A tryptophan in a loop of the bacterial bleomycin resistance protein, with a proline just before it, is the landmark of the site considered here. A 94-residue minibinder is modelled against this target. All structures and binding effects described come from computation, not from experiment.

Target sequence: MPTTDATTDRDLAIPVLPSRSLQATVDFYARLGFDGEIIDGVYAILTQGDVEIHFFLHTDIVPGDSWAGCYLRMIDVAPLYQAFQAAQLPAKGIPRMDLLADKPWGMREFAVVDEDGNLLRIGQVLD

Starting binder: GLSDYESENVTLTVAGKTYDAVAYFDDDNVVAIQLKSNGHFVLAIGKDGTVSFYGPLNYDDYKPSEVSIITESGRELEIERDDDDDITRIRRPR

The target's landmark pair, Pro104 and Trp105, lies against binder Leu2. Binder Tyr5 and Val31 also cover the proline, while Phe41, Ala44 and Tyr54 meet the tryptophan. A second target tryptophan, Trp67, contacts binder Leu35, His40, Val42 and Pro56. Every mutation is made in the binder, on the running best, which is initially this starting design.

## Positions 2, 46, 54 and 55

Leu2Ile, Gly46Ile, Tyr54Lys and Gly55Val give a large predicted loss. Binder Tyr54 had packed against target Trp105, Ala111, Leu119 and Arg121. Lysine would bring positive charge toward that arginine, and both glycine replacements add bulk close to the target. The mutant cannot be placed reliably, so these causes are only inferred.

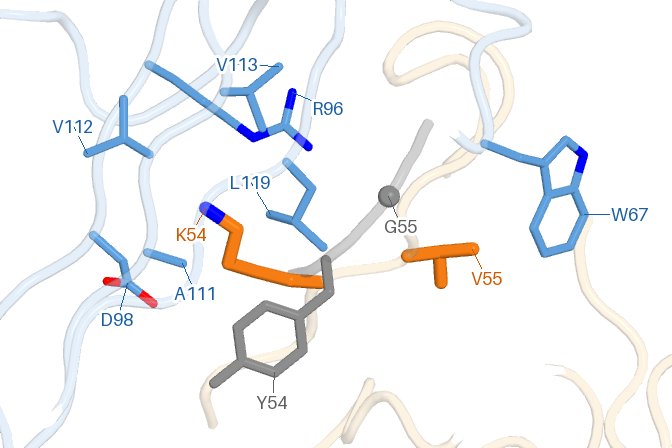
Tyr54Lys and Gly55Val, with old side chains gray, new ones orange and target residues, including Trp67, Arg96 and Leu119, blue. In every panel, a dashed line is a polar contact in that particular model; the discussion ignores those that don't recur across predictions.

## Positions 31 and 48

With Val31Tyr and Asp48Leu, the modelled interaction gets weaker. Binder Val31 had rested on target Pro104, whereas binder Asp48 only grazed target Ala101. A tyrosine ring may be too large for the valine's space, though no dependable complex is available to show it.

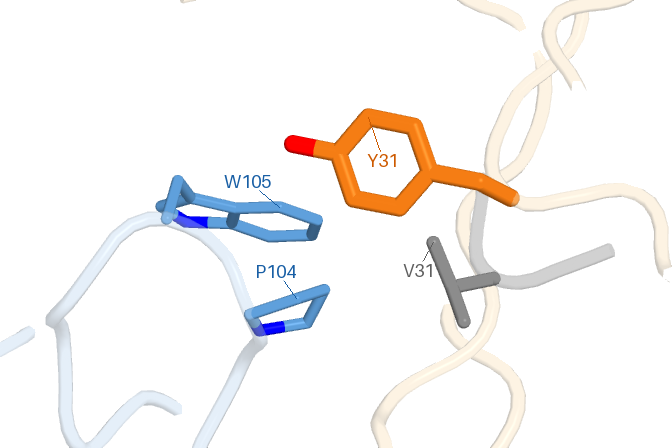
Val31Tyr beside target Pro104 and Trp105.

## Positions 1 and 59

Gly1Met with Tyr59Leu makes a better predicted binder, which becomes the running best. Where glycine scarcely met the target, binder Met1 forms a backbone-to-backbone hydrogen bond with target Pro104. Binder Leu59 gives up the tyrosine's contact with target Lys92, and binder Pro56 leaves target Gly64. Replacing flexible glycine may steady the chain end, but neither mutation is tested alone.

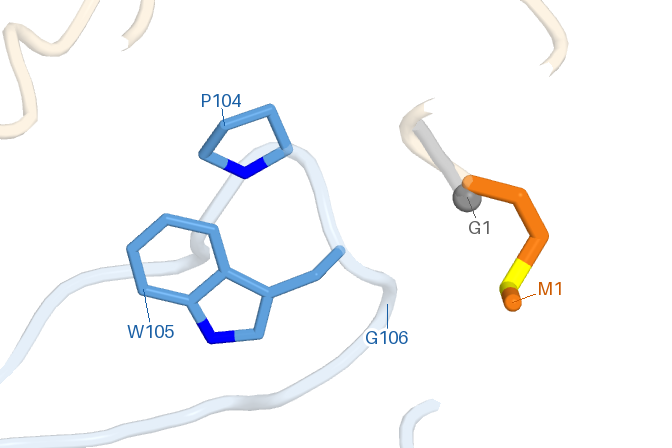
Gly1Met with target Pro104, Trp105 and Gly106.

## Positions 31, 40, 53 and 54

Combining Val31Leu, His40Glu, Phe53Ala and Tyr54Phe weakens the modelled interaction greatly and leaves the binding geometry uncertain. Glutamate puts a charge where histidine lay on target Trp67, and binder position 54 keeps its ring but loses its hydroxyl. Either could matter, as could the larger leucine at target Pro104 or the removal of the binder's Phe53 ring.

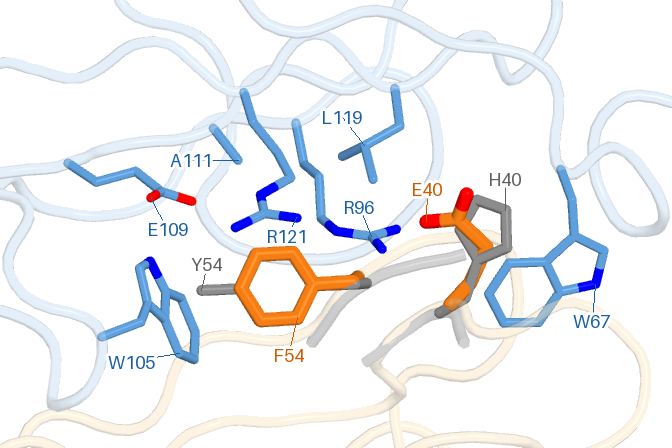
Tyr54Phe and His40Glu among target residues including Trp67, Trp105, Glu109 and Arg121.

## Positions 1, 2, 38 and 41

The mutant carrying Met1Gln, Leu2Asn, Asn38His and Phe41Asn is a far poorer predicted binder, with no trustworthy placement. Binder Leu2 and Phe41 had both covered target Trp105. Small polar amides are probably poor substitutes for hydrocarbon against an indole ring.

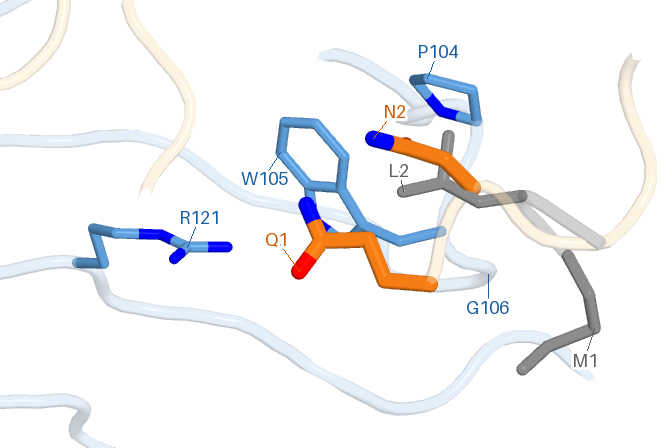
Met1Gln and Leu2Asn, overlaid on the earlier design's pose, near target Pro104 and Trp105.

## Positions 5 and 53

Tyr5Ser and Phe53Arg bring a predicted loss. Serine removes the ring that lay on target Pro104, and arginine introduces a like charge near target Arg96, which the phenylalanine had brushed. Lost packing and repulsion are both plausible, but the mutant's orientation is unresolved.

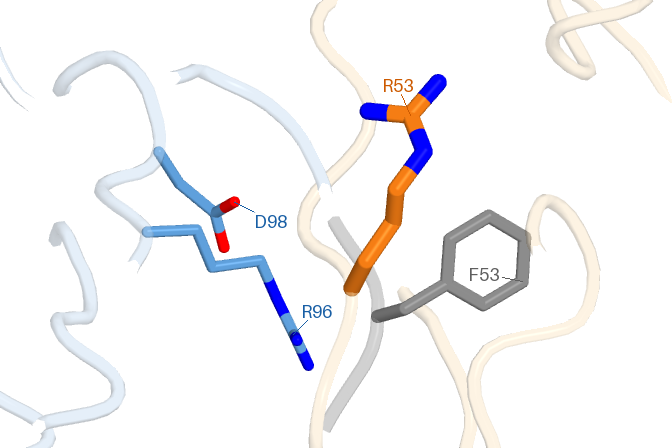
Phe53Arg with target Arg96 and Asp98.

## Positions 1, 32, 54 and 86

After Met1Gln, Ala32Ile, Tyr54Glu and Asp86His, the modelled interaction is weaker and no clear binding mode emerges. The binder loses both the Tyr54 ring and the Asp86 carboxylate that formed a salt bridge with target Lys92. Histidine, usually neutral, is unlikely to replace that attraction.

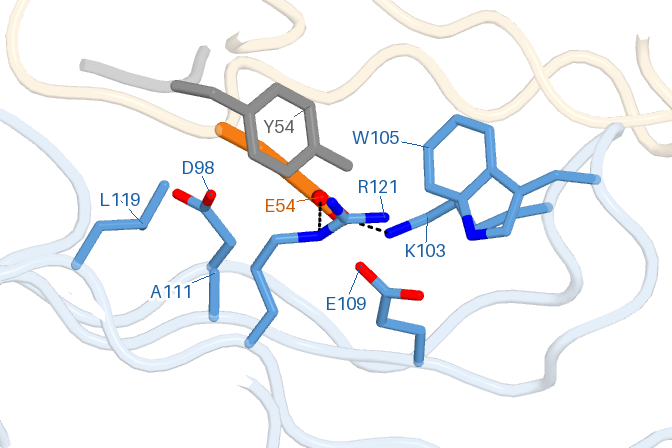
Tyr54Glu amid target residues including Trp105, Glu109, Leu119 and Arg121.

## Positions 2, 32, 40 and 56

Leu2Trp, Ala32Leu, His40Ile and Pro56Lys produce a large predicted loss. The first two add bulk beside target Pro104 and Trp105, and the others replace partners of target Trp67. Packing at both tryptophans may suffer, although the model offers no firm arrangement to inspect.

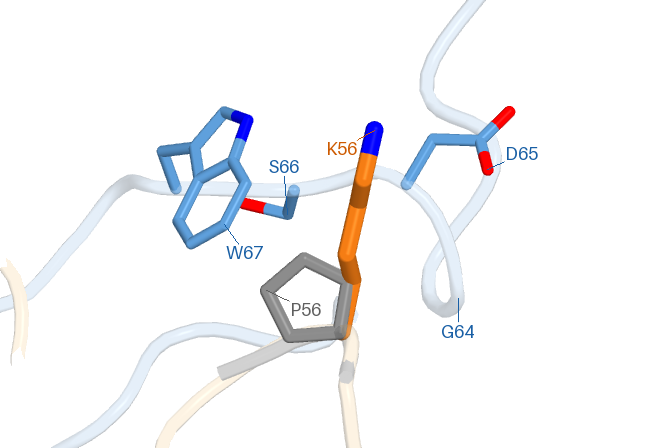
Pro56Lys beside target Gly64, Asp65, Ser66 and Trp67.

## Position 44

Ala44Gln alone makes a much poorer predicted binder, one that no longer docks convincingly. The alanine's methyl group had fitted against target Lys103 and Trp105. This isolated change suggests a close fit with little tolerance for a longer, polar side chain.

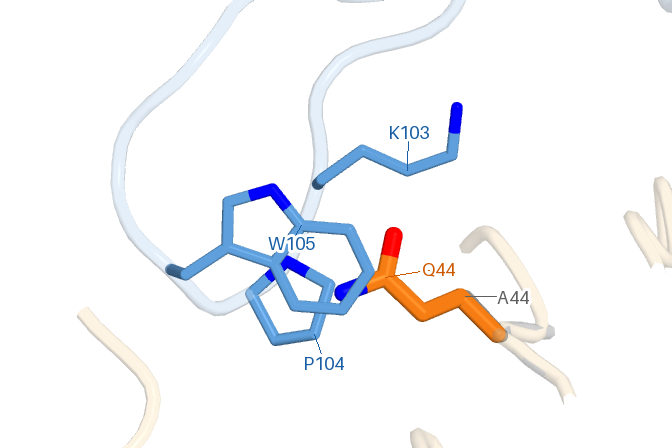
Ala44Gln, superimposed on the earlier design's pose, with target Lys103, Pro104 and Trp105.

## Positions 52 and 56

Ser52Lys and Pro56Thr sharply weaken the modelled interaction, leaving the pose in doubt. Binder Ser52 had hydrogen-bonded to target Asp98, and binder Pro56 had rested on target Trp67. Lysine complements aspartate in charge but may be too long here, while threonine sacrifices proline's rigidity.

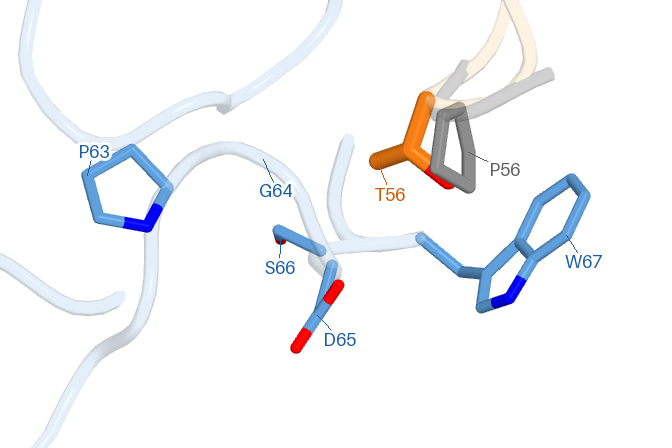
Pro56Thr, laid onto the earlier design's pose, beside target Pro63 through Trp67.

## Position 52

Ser52His by itself causes a large predicted loss, again without a settled complex. Histidine can form hydrogen bonds, but its ring probably cannot occupy the serine hydroxyl's place beside target Asp98. A need for a small side chain would also fit the preceding lysine mutant.

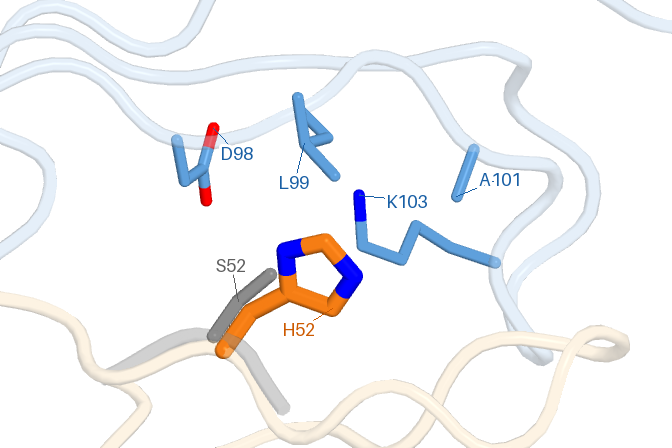
Ser52His with target Asp98, Leu99, Ala101 and Lys103.

## Positions 40, 45, 50 and 59

His40Gln, Ile45Thr, Thr50Ser and Leu59Pro yield a predicted gain, and all four join the running best. Binder Gln40 keeps the contact with target Trp67. Binder Thr45 now skims target Asp102 through Pro104, binder Ser50 eases away from target Leu99, and binder Pro59 has no lasting partner.

Elsewhere, binder Lys47 gains packing and a backbone-to-backbone hydrogen bond with target Asp102. Binder Pro56 picks up target Ser66, while binder Ala44 loses target Lys103. The benefit may be indirect, with smaller side chains on either side letting the Lys47 loop settle, but no single mutation can be credited.

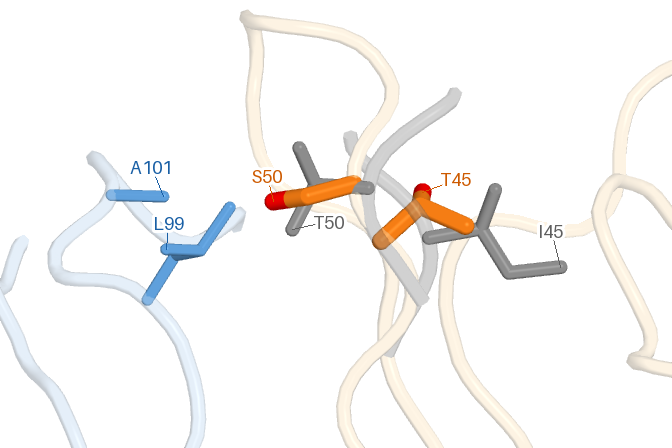
Thr50Ser and Ile45Thr with target Leu99 and Ala101.

## Position 62

With Tyr62Lys the modelled interaction gets stronger, and the mutation is carried forward. Neither side chain touches the target consistently, and a salt bridge from binder Asp60 to target Lys92 disappears. The contacts do not explain this gain.

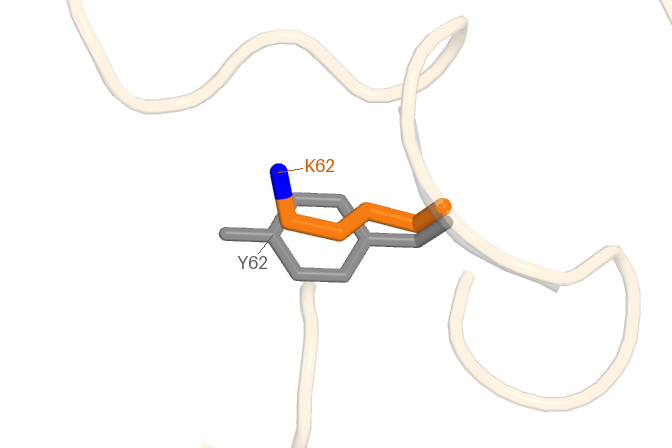
Tyr62Lys, with no target residue near enough to draw.

## Positions 47, 60, 61 and 84

Lys47Glu, Asp60Glu, Asp61Ala and Asp84Gly make a far poorer predicted binder. Binder Glu47 retains the backbone bond to target Asp102 but sets one carboxylate near another. Binder Glu60 trades a backbone hydrogen bond with target Lys92 for packing on target Gly93, and the other two positions lose faint contacts. Repulsion is a likely contributor, alongside binder Leu57 parting from target Trp67.

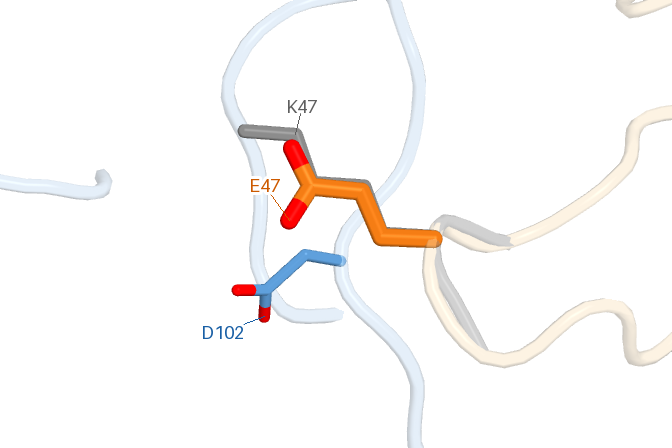
Lys47Glu beside target Asp102.

## Positions 2, 31, 54 and 56

For Leu2Tyr, Val31Gly, Tyr54Glu and Pro56Ile, the predicted loss is large and the docking uncertain. The original residues together covered target Pro104 and both tryptophans. Glycine leaves no side chain to pack, and glutamate probably suits the nonpolar target Ala111 and Leu119 poorly.

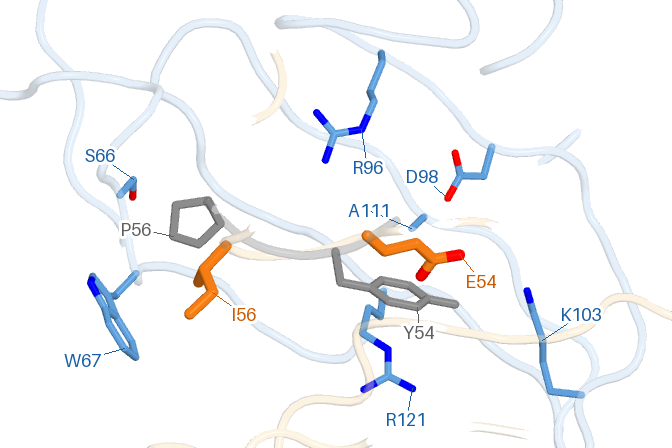
Tyr54Glu and Pro56Ile with target residues including Trp67, Ala111 and Arg121.

## Positions 2 and 55

Leu2Met and Gly55Phe leave the modelled interaction much weaker. Binder Met2 still lies against target Pro104 and Trp105, but the backbone bonds from binder positions 1 and 2 to that proline vanish, as does binder Leu57's contact with target Trp67. New contacts, including a backbone hydrogen bond from binder Phe55 to target Arg96 and a salt bridge from binder Lys17 to target Asp65, fail to compensate. The added ring may shift the whole binder.

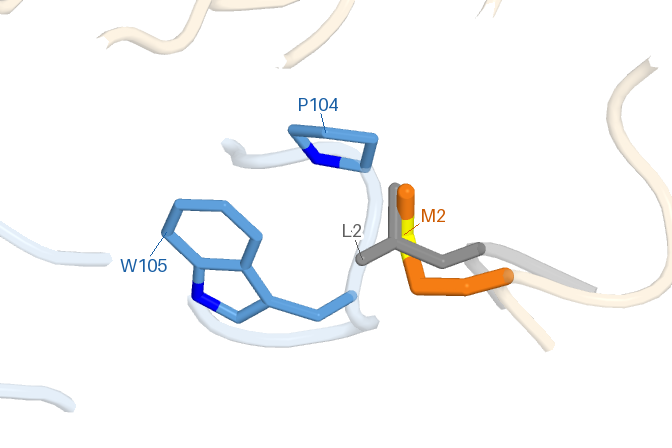
Leu2Met against target Pro104 and Trp105.

## Positions 41 and 54

Phe41Ile and Tyr54Arg result in a large predicted loss. Both remove aromatic partners of target Trp105, and the new arginine could repel target Arg121. Without a reliable structure for the mutant, this remains an inference.

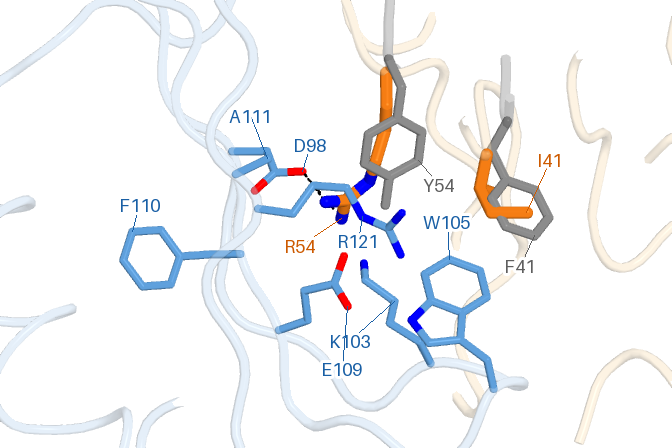
Tyr54Arg and Phe41Ile with target residues including Trp105, Glu109 and Arg121.

## The resulting design

The overall best is the design reached with Tyr62Lys, which also carries Gly1Met, His40Gln, Ile45Thr, Thr50Ser and, by way of leucine, Tyr59Pro. It is a far better predicted binder than the start, with a confidently modelled interface.

Final binder: MLSDYESENVTLTVAGKTYDAVAYFDDDNVVAIQLKSNGQFVLATGKDGSVSFYGPLNPDDKKPSEVSIITESGRELEIERDDDDDITRIRRPR

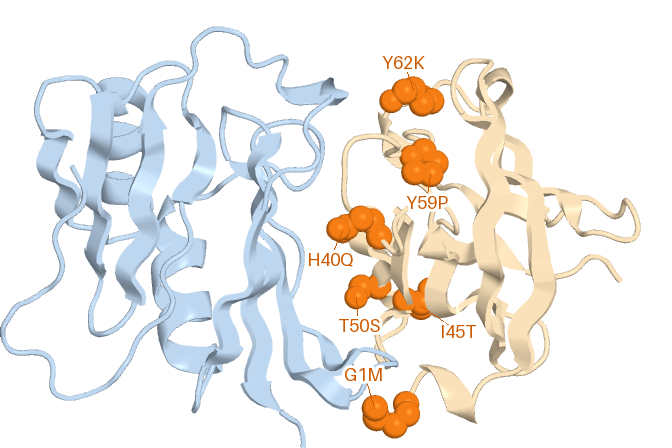
The whole final complex, with the target pale blue, the binder pale orange and side chains that differ from the start as orange spheres.

The predictions favor nonpolar and aromatic cover for target Pro104 and Trp105, supplied by binder Leu2, Tyr5, Val31, Phe41, Ala44 and Tyr54. Target Trp67 is served by binder Leu35, Pro56, Leu57 and the uncharged Gln40. Backbone hydrogen bonds frame this packing, from binder Met1 and Leu2 to target Pro104, binder Lys47 to target Asp102, and binder Phe53 to target Arg96. Binder Ser52 offers a short hydroxyl to target Asp98, and binder Asp86 a negative charge to target Lys92.

The clearest predicted preferences, resting on single mutations, are to keep binder Ala44 and Ser52 small and, away from the interface, to use lysine over tyrosine at position 62. Evidence from combined mutations is less specific, but argues against replacing binder Leu2, Tyr54 or Pro56, enlarging Gly55, or placing an acidic side chain beside target Asp102.